Fitting a nanobody to a bacterial universal stress protein

How does a binder hold a surface where charged and hydrophobic groups lie side by side? The target, a bacterial universal stress protein, presents strands and helices that mix glutamate, aspartate and lysine with proline, isoleucine and tyrosine. Covering the hydrophobic groups is favorable, but polar groups that lose their water need new partners.

All structures and binding verdicts here come from computation, not experiment.

Target sequence: MSILAKRGKAGMRRDSDKYFCGESHMAENVIIITTDLSEESSEALTQGIQHAKMTNAEVKVLYVAQKFELPVALQRQLNDPEAIKNMELTYQEDEEKLLAQFLAAHNVSDGVDPIVEFSEEPASEIICQYAKSLDARLIVMASQGKGTLGRIFLGSNTQKVVAQASCPILIIPPHKEDESS

Starting nanobody: QVQLVESGGGLVQAGGSLRLSCAASGRTSSLVDMGWFRQAPGKEREFVAAIRLVGGRTYYADSVKGRFTISRDNAKNTVYLQMNSLKPEDTAVYYCAASTGTLSPGRQGSYVYWGQGTQVTVSS

In silico complex, binder last:
């Protein structure tokens, strides 16, 4: 019991976040770290996990992958719906392995919940949908992704998430420690 | 912190249908996938079906494709397994399971929460 609680029974709301704060105003203690599996996203993973440890948060690592697409001409040449389905399943398994390998390379396979989402929608839309569905407290993402020119500026997905998200966002700039590589 | 309660099991003749329900309660906002596994006497527990709670993508074991359908309510608190064209080999205890991640939705090790199971018996 804090000293503030002794000054007034009504002061419980000021001394603790354990009482009612509104039906939908308290976010879950879940942090979403986004990745496109690039080296540019590695620092977001590292810093996001540090943040989660300090706040004792659950960690979701979200990789938004492109939905399997086969050109219409090739679909007609194959004329084999089962083969196309098997190609899609193989693609999905490979993408899931890539996220698992990315996490293993950073020694964080334990202690995080990996998520691969296959989508035709922009990654920014999926990221915001997951943050809302999980009632996440924080989104952690890199300032840049694949194909960035190496300048410090916001990539297109990051800009869109900033514009759309309803929870705090931690944007991690690229690591700039080593010029020799 | 999540409890899963199955219902809808029972005895049904071959060719019949049955609908299982799984109600989730507790801290359900952390869940990403929900699914069904089954275990027949003397056999290992096997994957049946799963649904991704965001977006509703579904996954099925080959042995049930075309006969079973997994679905969920809009609040994502209840998942259903519609089982049609039931066969004696579908006889098993059916377990609801829930996961906080999505890697390997067909592996039982990916699931953190489990129900108590409901018996499905398909007679000849």
């Amino acid at each position: 019991m804090s000293i503030l609680a002794k000054r007034g029974k009504a002061g419980m709301r000021r001394d603790s976040d354990k009482y009612f704060c509104g039906e939908s105003h308290m976010a879950e203690n879940v942090i979403i770290i986004t990745t496109d599996l690039s080296e540019e996203s590695s620092e977001a993973l590292t810093q996001g996990i540090q943040h989660a440890k300090m706040t004792n948060a659950e960690v979701k690592v979200l990789y938004v992958a492109q939905k399997f697409e086969l050109p219409v001409a090739l679909q007609r040449q194959l004329n084999d719906p089962e083969a196309i389905k098997n190609m899609e399943l193989t693609y999905q398994e490979d993408e899931e392995k890539l996220l698992a390998q990315f996490l293993a390379a950073h020694n964080v396979s334990d202690g995080v919940d990996p998520i691969v989402e296959f989508s035709e929608e922009p990654a920014s839309e999926i990221i915001c949908q997951y943050a809302k569905s999980l009632d996440a407290r924080l989104i952690v993402m890199a300032s840049q992704g694949k194909g960035t020119l190496g300048r410090i500026f916001l990539g297109s997905n990051t800009q869109k998430v900033v514009a759309q998200a309803s929870c705090p966002i931690l944007i991690i700039p690229p690591h700039k420690e080593d010029e020799s590589s | 912190q999540v409890q899963l309660v199955e219902s809808g099991g029972g005895l049904v003749q071959a060719g019949g249908s049955l609908r299982l329900s799984c109600a989730a309660s507790g801290r359900t906002s952390s869940l990403v996938d929900m699914g069904w596994f089954r275990q027949a006497p003397g056999k290992e527990r096997e994957f049946v079906a799963a649904i991704r709670l965001v977006g509703g993508r579904t996954y099925y074991a080959d042995s049930v494709k075309g006969r079973f359908t997994i679905s969920r309510d809009n609040a994502k608190n209840t998942v259903y397994l519609q089982m049609n064209s039931l066969k004696p080999e579908d006889t098993a205890v059916y377990y609801c399971a829930a996961s906080t991640g999505t890697l390997s939705p067909g592996r039982q090790g990916s699931y953190v929460y489990w129900g108590q199971g409901t018996q499905v018996t398909v007679s000849s």

Numbering is sequential along each chain and follows no antibody scheme. Mutations are always in the binder, and each variant is made from the working design, the best so far.

Binder T102, in CDR3, forms a backbone-to-backbone hydrogen bond with target P114. Does T102Y confer improved recognition of the target?

Result: No, predicted recognition worsens greatly. No reliable binding arrangement emerges, perhaps because a bulky ring keeps the backbones apart. T102 stays.

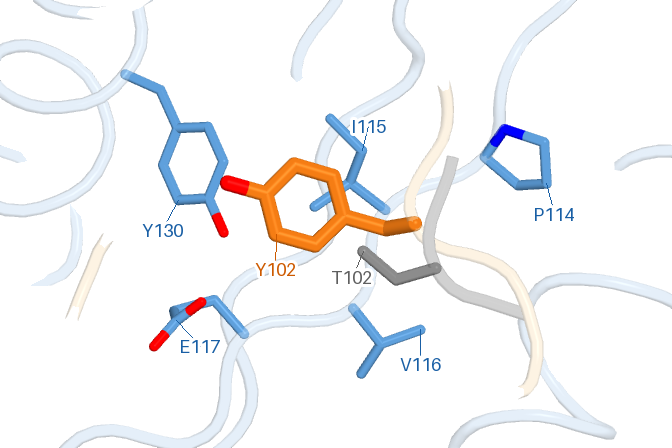
T102Y is overlaid on the earlier pose near target P114, I115 and Y130, with the old side chain gray, the new one orange and target residues blue. Here and below, any dashes link polar atoms that lie close in one sampled model; the text counts only contacts that most of the models share.

Binder G101, in CDR3, only grazes target D113, P114 and I115. Does G101E render the binder less effective?

Result: Yes, it is predicted to be far less effective and cannot be placed with confidence. Glutamate probably crowds the site and brings negative charge toward target D113. G101 stays.

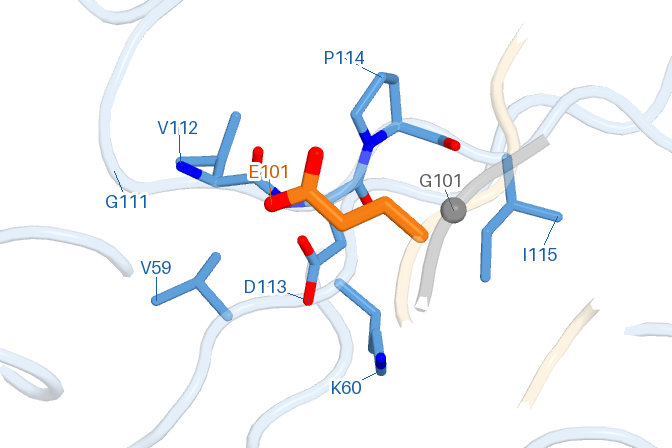
G101E is overlaid on the earlier pose near target K60, D113, P114 and I115.

Binder V54, in CDR2, rests against target Q129, Y130 and S133. In CDR3, T102 bonds to target P114, and L103 lies against target E96 and P114. Would you expect V54E/T102G/L103P to make a better or a worse binder?

Result: A much worse binder, as modelled, with no dependable pose. Losing hydrophobic contact in both loops could explain it, but the effects cannot be separated. None of the mutations is kept.

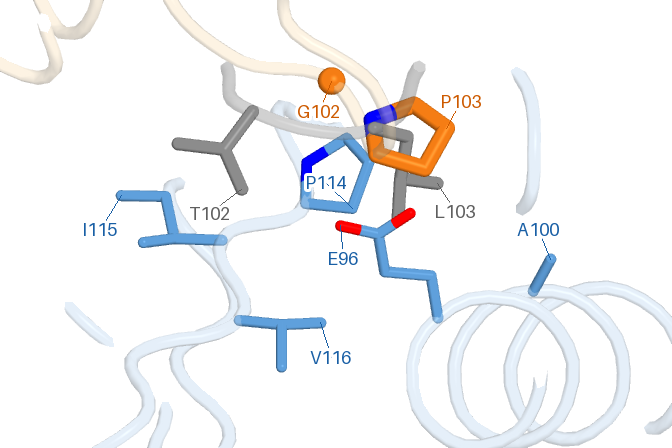
L103P and T102G are overlaid on the earlier pose near target E96, P114 and V116.

Binder R27, in CDR1, forms a salt bridge with target E58. R57, in CDR2, brushes target K67 and F118, while G106, in CDR3, has no steady partner. Is binding better after R27H/R57S/G106L, or not?

Result: Better, yes, by prediction, and this becomes the working design. H27 hydrogen-bonds to target E58, and binder S104 gains a backbone hydrogen bond to target E96. Neither S57 nor L106 makes lasting contact, so the benefit may be partly indirect, and no single mutation can be credited.

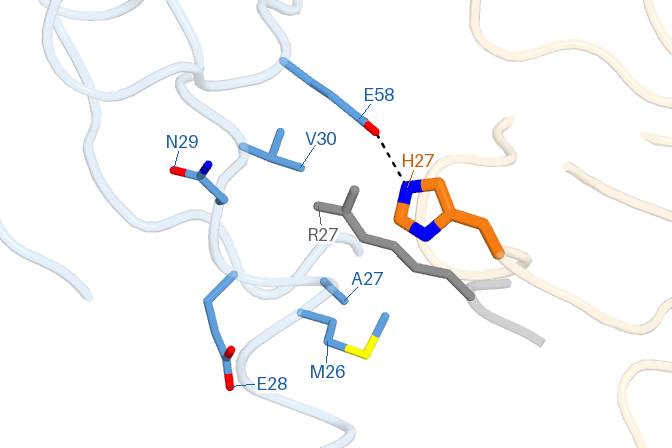
R27H is shown with target E28, V30 and E58.

Binder T102 now touches target I115 and hydrogen-bonds to the backbone of target P114 and V116. Does T102N confer improved recognition?

Result: Yes, predicted recognition improves, and N102 is carried forward. It keeps the same contacts, so these do not explain the gain. Neighboring adjustments may contribute: binder L103 reaches target V116, and binder R52 moves its salt bridge from target E117 to E96.

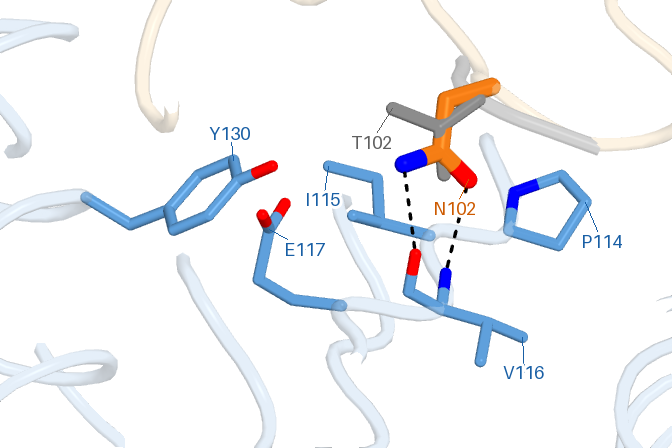
T102N is shown with target P114, I115 and V116.

Binder S29, in CDR1, hydrogen-bonds to target E28. R52, in CDR2, engages target E96 and the V116 backbone, and N102 lies along target P114 to V116. Does S29V/R52F/N102P render the binder less effective?

Result: Yes, far less effective in the prediction, with no credible pose, and the variant is dropped. Proline lacks a backbone NH, phenylalanine a charge and valine a hydroxyl, so any of them could break a polar link.

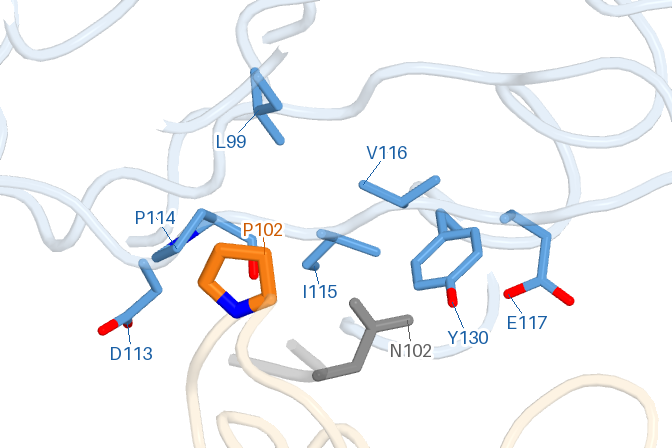
N102P is overlaid on the earlier pose near target P114, I115 and V116.

Binder S30, in CDR1, and T100, in CDR3, both make backbone hydrogen bonds to target K60, and T100 also bonds to target D113. Could you assess whether S30L/T100V gives a better or a worse binder?

Result: A far worse predicted binder, whose position is uncertain. Replacing hydroxyls with hydrocarbon probably suits this charged patch poorly, though neither mutation is tested alone. Both are discarded.

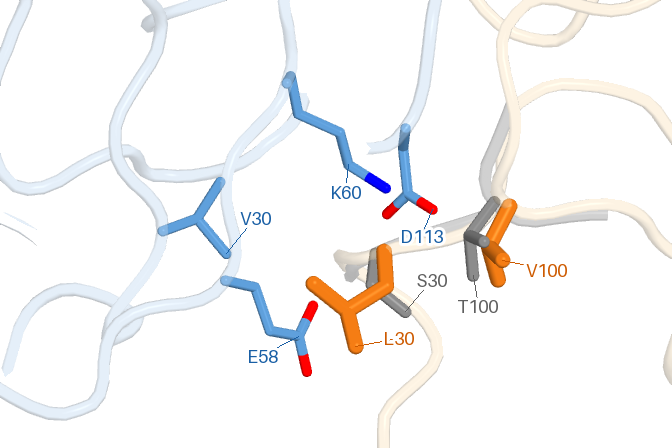
S30L and T100V are overlaid on the earlier pose near target E58, K60 and D113.

Binder G101 skims target D113 and P114, while L103 nestles against target E96, P114 and V116. Is binding better after G101A/L103F, or not?

Result: It is not. Predicted binding is much worse, and no trustworthy pose remains. Both mutations add bulk where room may be scarce, and neither is kept.

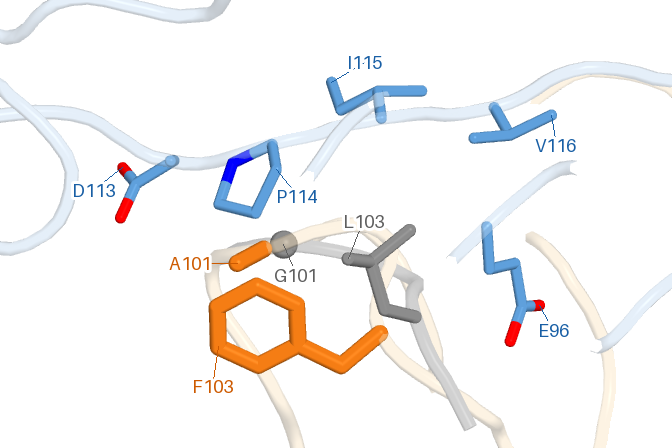
L103F and G101A are overlaid on the earlier pose near target E96, D113 and P114.

Binder N102 pairs its backbone with target P114 and also contacts I115 and V116. P105, further along CDR3, lightly touches target E96. Does N102G/P105V confer improved recognition?

Result: Yes, computed recognition improves, giving a new working design. G102 pairs backbone to backbone with both target P114 and V116, while V105 has no steady contact. Binder R52 returns to target E117 and bonds to Y130, and binder R107 takes over the salt bridge to target E96. A more flexible loop may fit the strand better, although either mutation could be responsible.

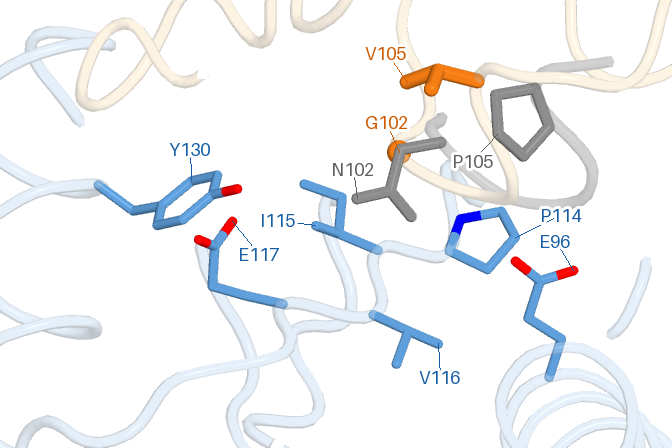
N102G and P105V are shown with target E96, P114 and V116.

Binder H27 bonds to target E58, G55 in CDR2 just reaches target Q129, and G102 pairs with the target strand. Does H27Y/G55L/G102Y render the binder less effective?

Result: Yes, far less effective as modelled, and it is set aside. The pose shifts, Y27 loses target E58, and Y102 leans on target I115 without the backbone pairing. L55 gains contact with target I126, Q129 and Y130, apparently too little compensation. As with T102Y, the ring probably obstructs close approach.

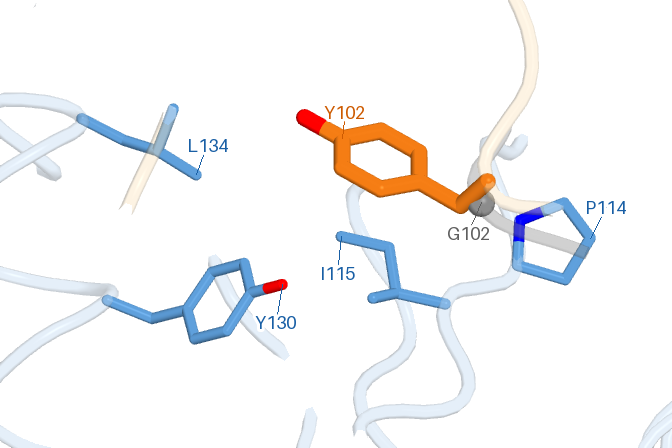
G102Y is shown with target P114, I115, Y130 and L134.

Binder L103 sits against target E96 and P114. Would you judge that L103P alone makes a better or a worse binder?

Result: A worse binder, by prediction, so leucine stays. P103 scarcely reaches target E96, and the backbone bonds from binder G102 to target V116 and binder S104 to target E96 disappear. Proline seems both to remove packing and to distort the adjoining loop.

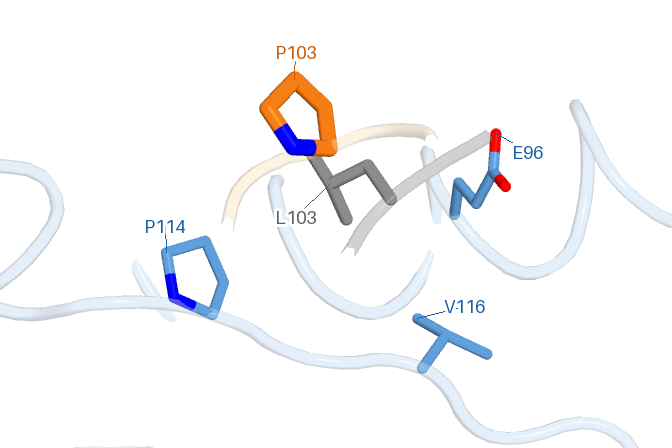
L103P is shown with target E96, P114 and V116.

Binder S29 touches and hydrogen-bonds to E28, in a target loop. Is binding better after S29T, or not?

Result: Not better; predicted binding is about unchanged. Threonine keeps the hydroxyl and the same contacts, and its methyl apparently adds little. S29 stays.

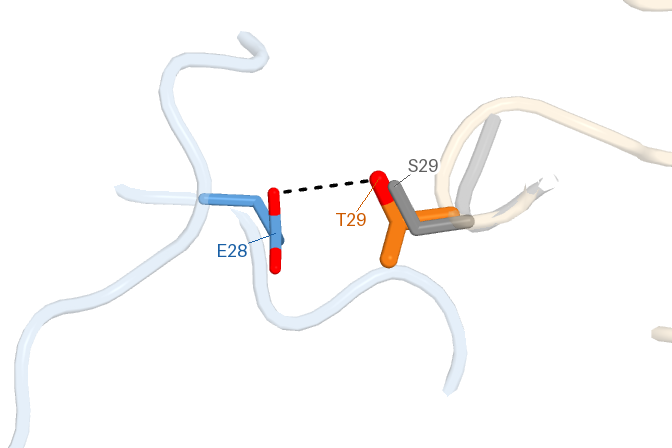
S29T is shown with target E28.

Binder R52 forms a salt bridge with target E117 and bonds to target Y130 and the V116 backbone. L103 contacts target E96 and P114, and R107, in CDR3, pairs with that same glutamate. Does R52K/L103I/R107T confer improved recognition?

Result: No, predicted recognition worsens, and the working design stands. K52 keeps only the salt bridge, and T107 has no steady partner. I103 adds contact with target I115 and V116, but the lost polar links may outweigh this and other gains nearby. Lysine cannot reproduce arginine's broad fan of hydrogen-bond donors.

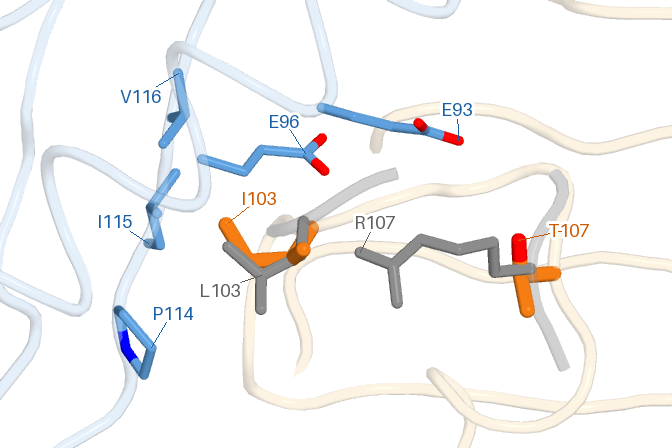
L103I and R107T are shown with target E93, E96, P114 and V116.

Binder S29 bonds to target E28, and S104, in CDR3, has a backbone bond to target E96. Does S29D/S104I render the binder less effective?

Result: No; it is predicted to be about equally effective and is not adopted. D29 puts negative charge beside target E28, while I104 keeps the backbone bond and lies against Q92, E93 and E96 on a target helix. Repulsion and added packing may cancel, or both may be small.

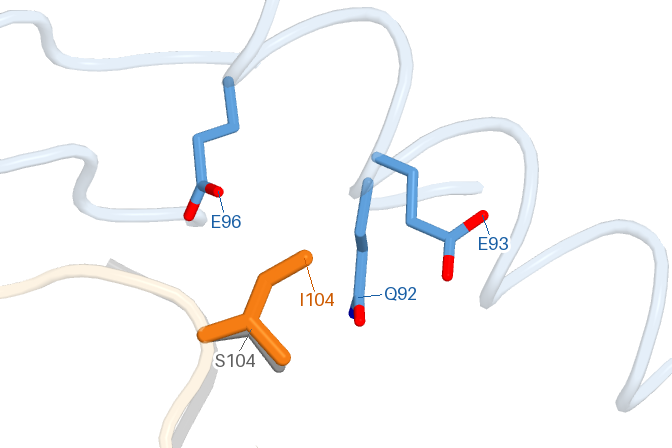
S104I is shown with target Q92, E93 and E96.

Binder T100 bonds to target K60 and D113, and L103 rests on target E96 and P114. Can you assess whether T100A/L103P yields a better or a worse binder?

Result: A far worse binder, as computed, and it is discarded. A100 keeps the backbone bond to target K60 but loses D113, while the backbone bonds lost with L103P vanish again. Since L103P alone costs less, the threonine hydroxyl probably matters.

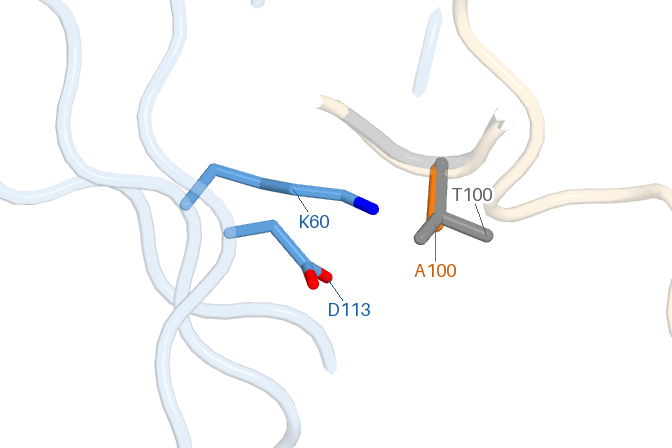
T100A is shown with target K60 and D113.

Binder V32, in CDR1, touches target I115. L103 meets target P114 and E96, and R107 forms a salt bridge with the latter. Is binding better after V32P/L103I/R107S, or not?

Result: Not better. Predicted binding is far worse, with no reliable placement, and nothing is kept. An earlier variant holds its pose with I103 and without R107, so suspicion falls on proline distorting CDR1, though that is not isolated.

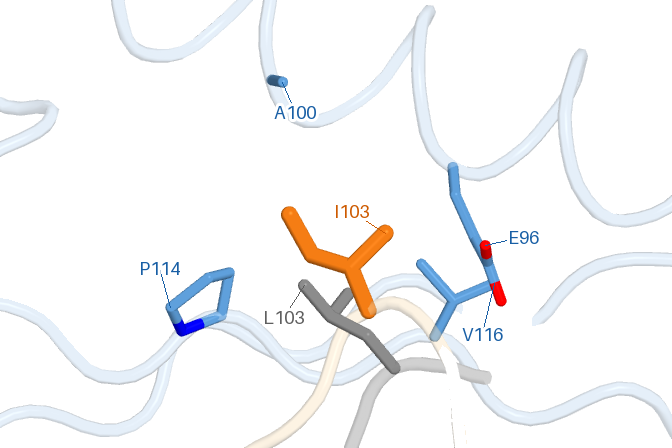
L103I is shown with target E96, A100, P114 and V116.

Binder G55 makes glancing contact with target Q129, and R107 pairs with target E96. Does G55Q/R107Y confer improved recognition?

Result: No; predicted recognition is essentially unaffected, and the working design stands. Q55 touches target E117 and hydrogen-bonds to Q129, and binder L103 and S104 gain contacts. These gains may be offset because Y107 loses the salt bridge and binder S30 and R52 give up hydrogen bonds.

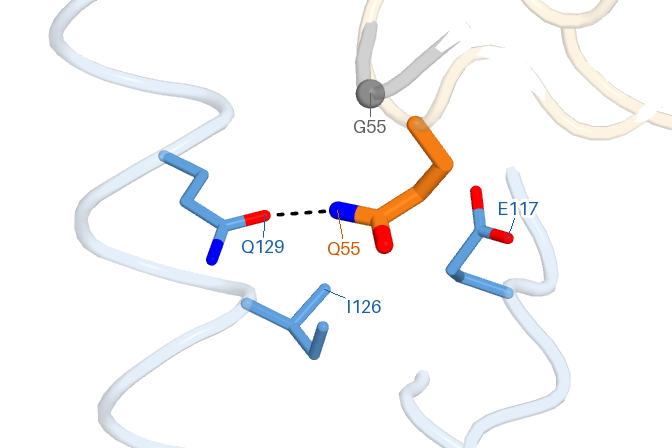
G55Q is shown with target E117, I126 and Q129.

The best design overall carries R27H/R57S/T102G/P105V/G106L. It is predicted to bind far better than the starting nanobody, with a confidently modelled interface.

Final sequence: QVQLVESGGGLVQAGGSLRLSCAASGHTSSLVDMGWFRQAPGKEREFVAAIRLVGGSTYYADSVKGRFTISRDNAKNTVYLQMNSLKPEDTAVYYCAASTGGLSVLRQGSYVYWGQGTQVTVSS

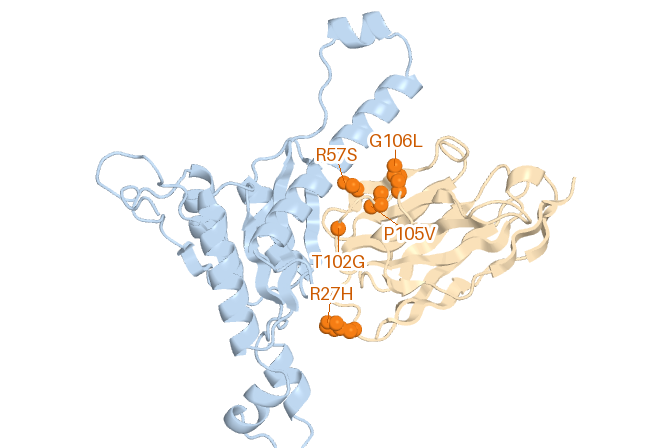
The final complex is shown with the target pale blue, the binder pale orange and side chains that differ from the start as orange spheres.

What does this target want from a binder? The predictions favor a CDR3 whose backbone pairs with the target strand at P114 and V116. That calls for a hydroxyl at binder position 100 facing target D113, glycines at binder 101 and 102, and leucine at 103 against target E96 and P114. Further along, binder S104 and R107 hold target E96, and binder L106 now meets target L89.

Around that core, the modelled interface favors arginine at binder 52 for target V116, E117 and Y130. Small hydrophobic side chains at binder 32 and 54 cover target I115 and the helix around Y130, while polar binder H27, S29 and S30 meet target E28, E58 and K60. Binder positions 29, 55, 104 and 107 show some latitude, though extra contacts there bring no net predicted gain in the combinations tried.

The predictions argue against tyrosine at binder 102, glutamate at 101 and proline at 103. Less directly, they also disfavor proline at 32 or 102 and the loss of hydroxyls beside the target's charged strand residues.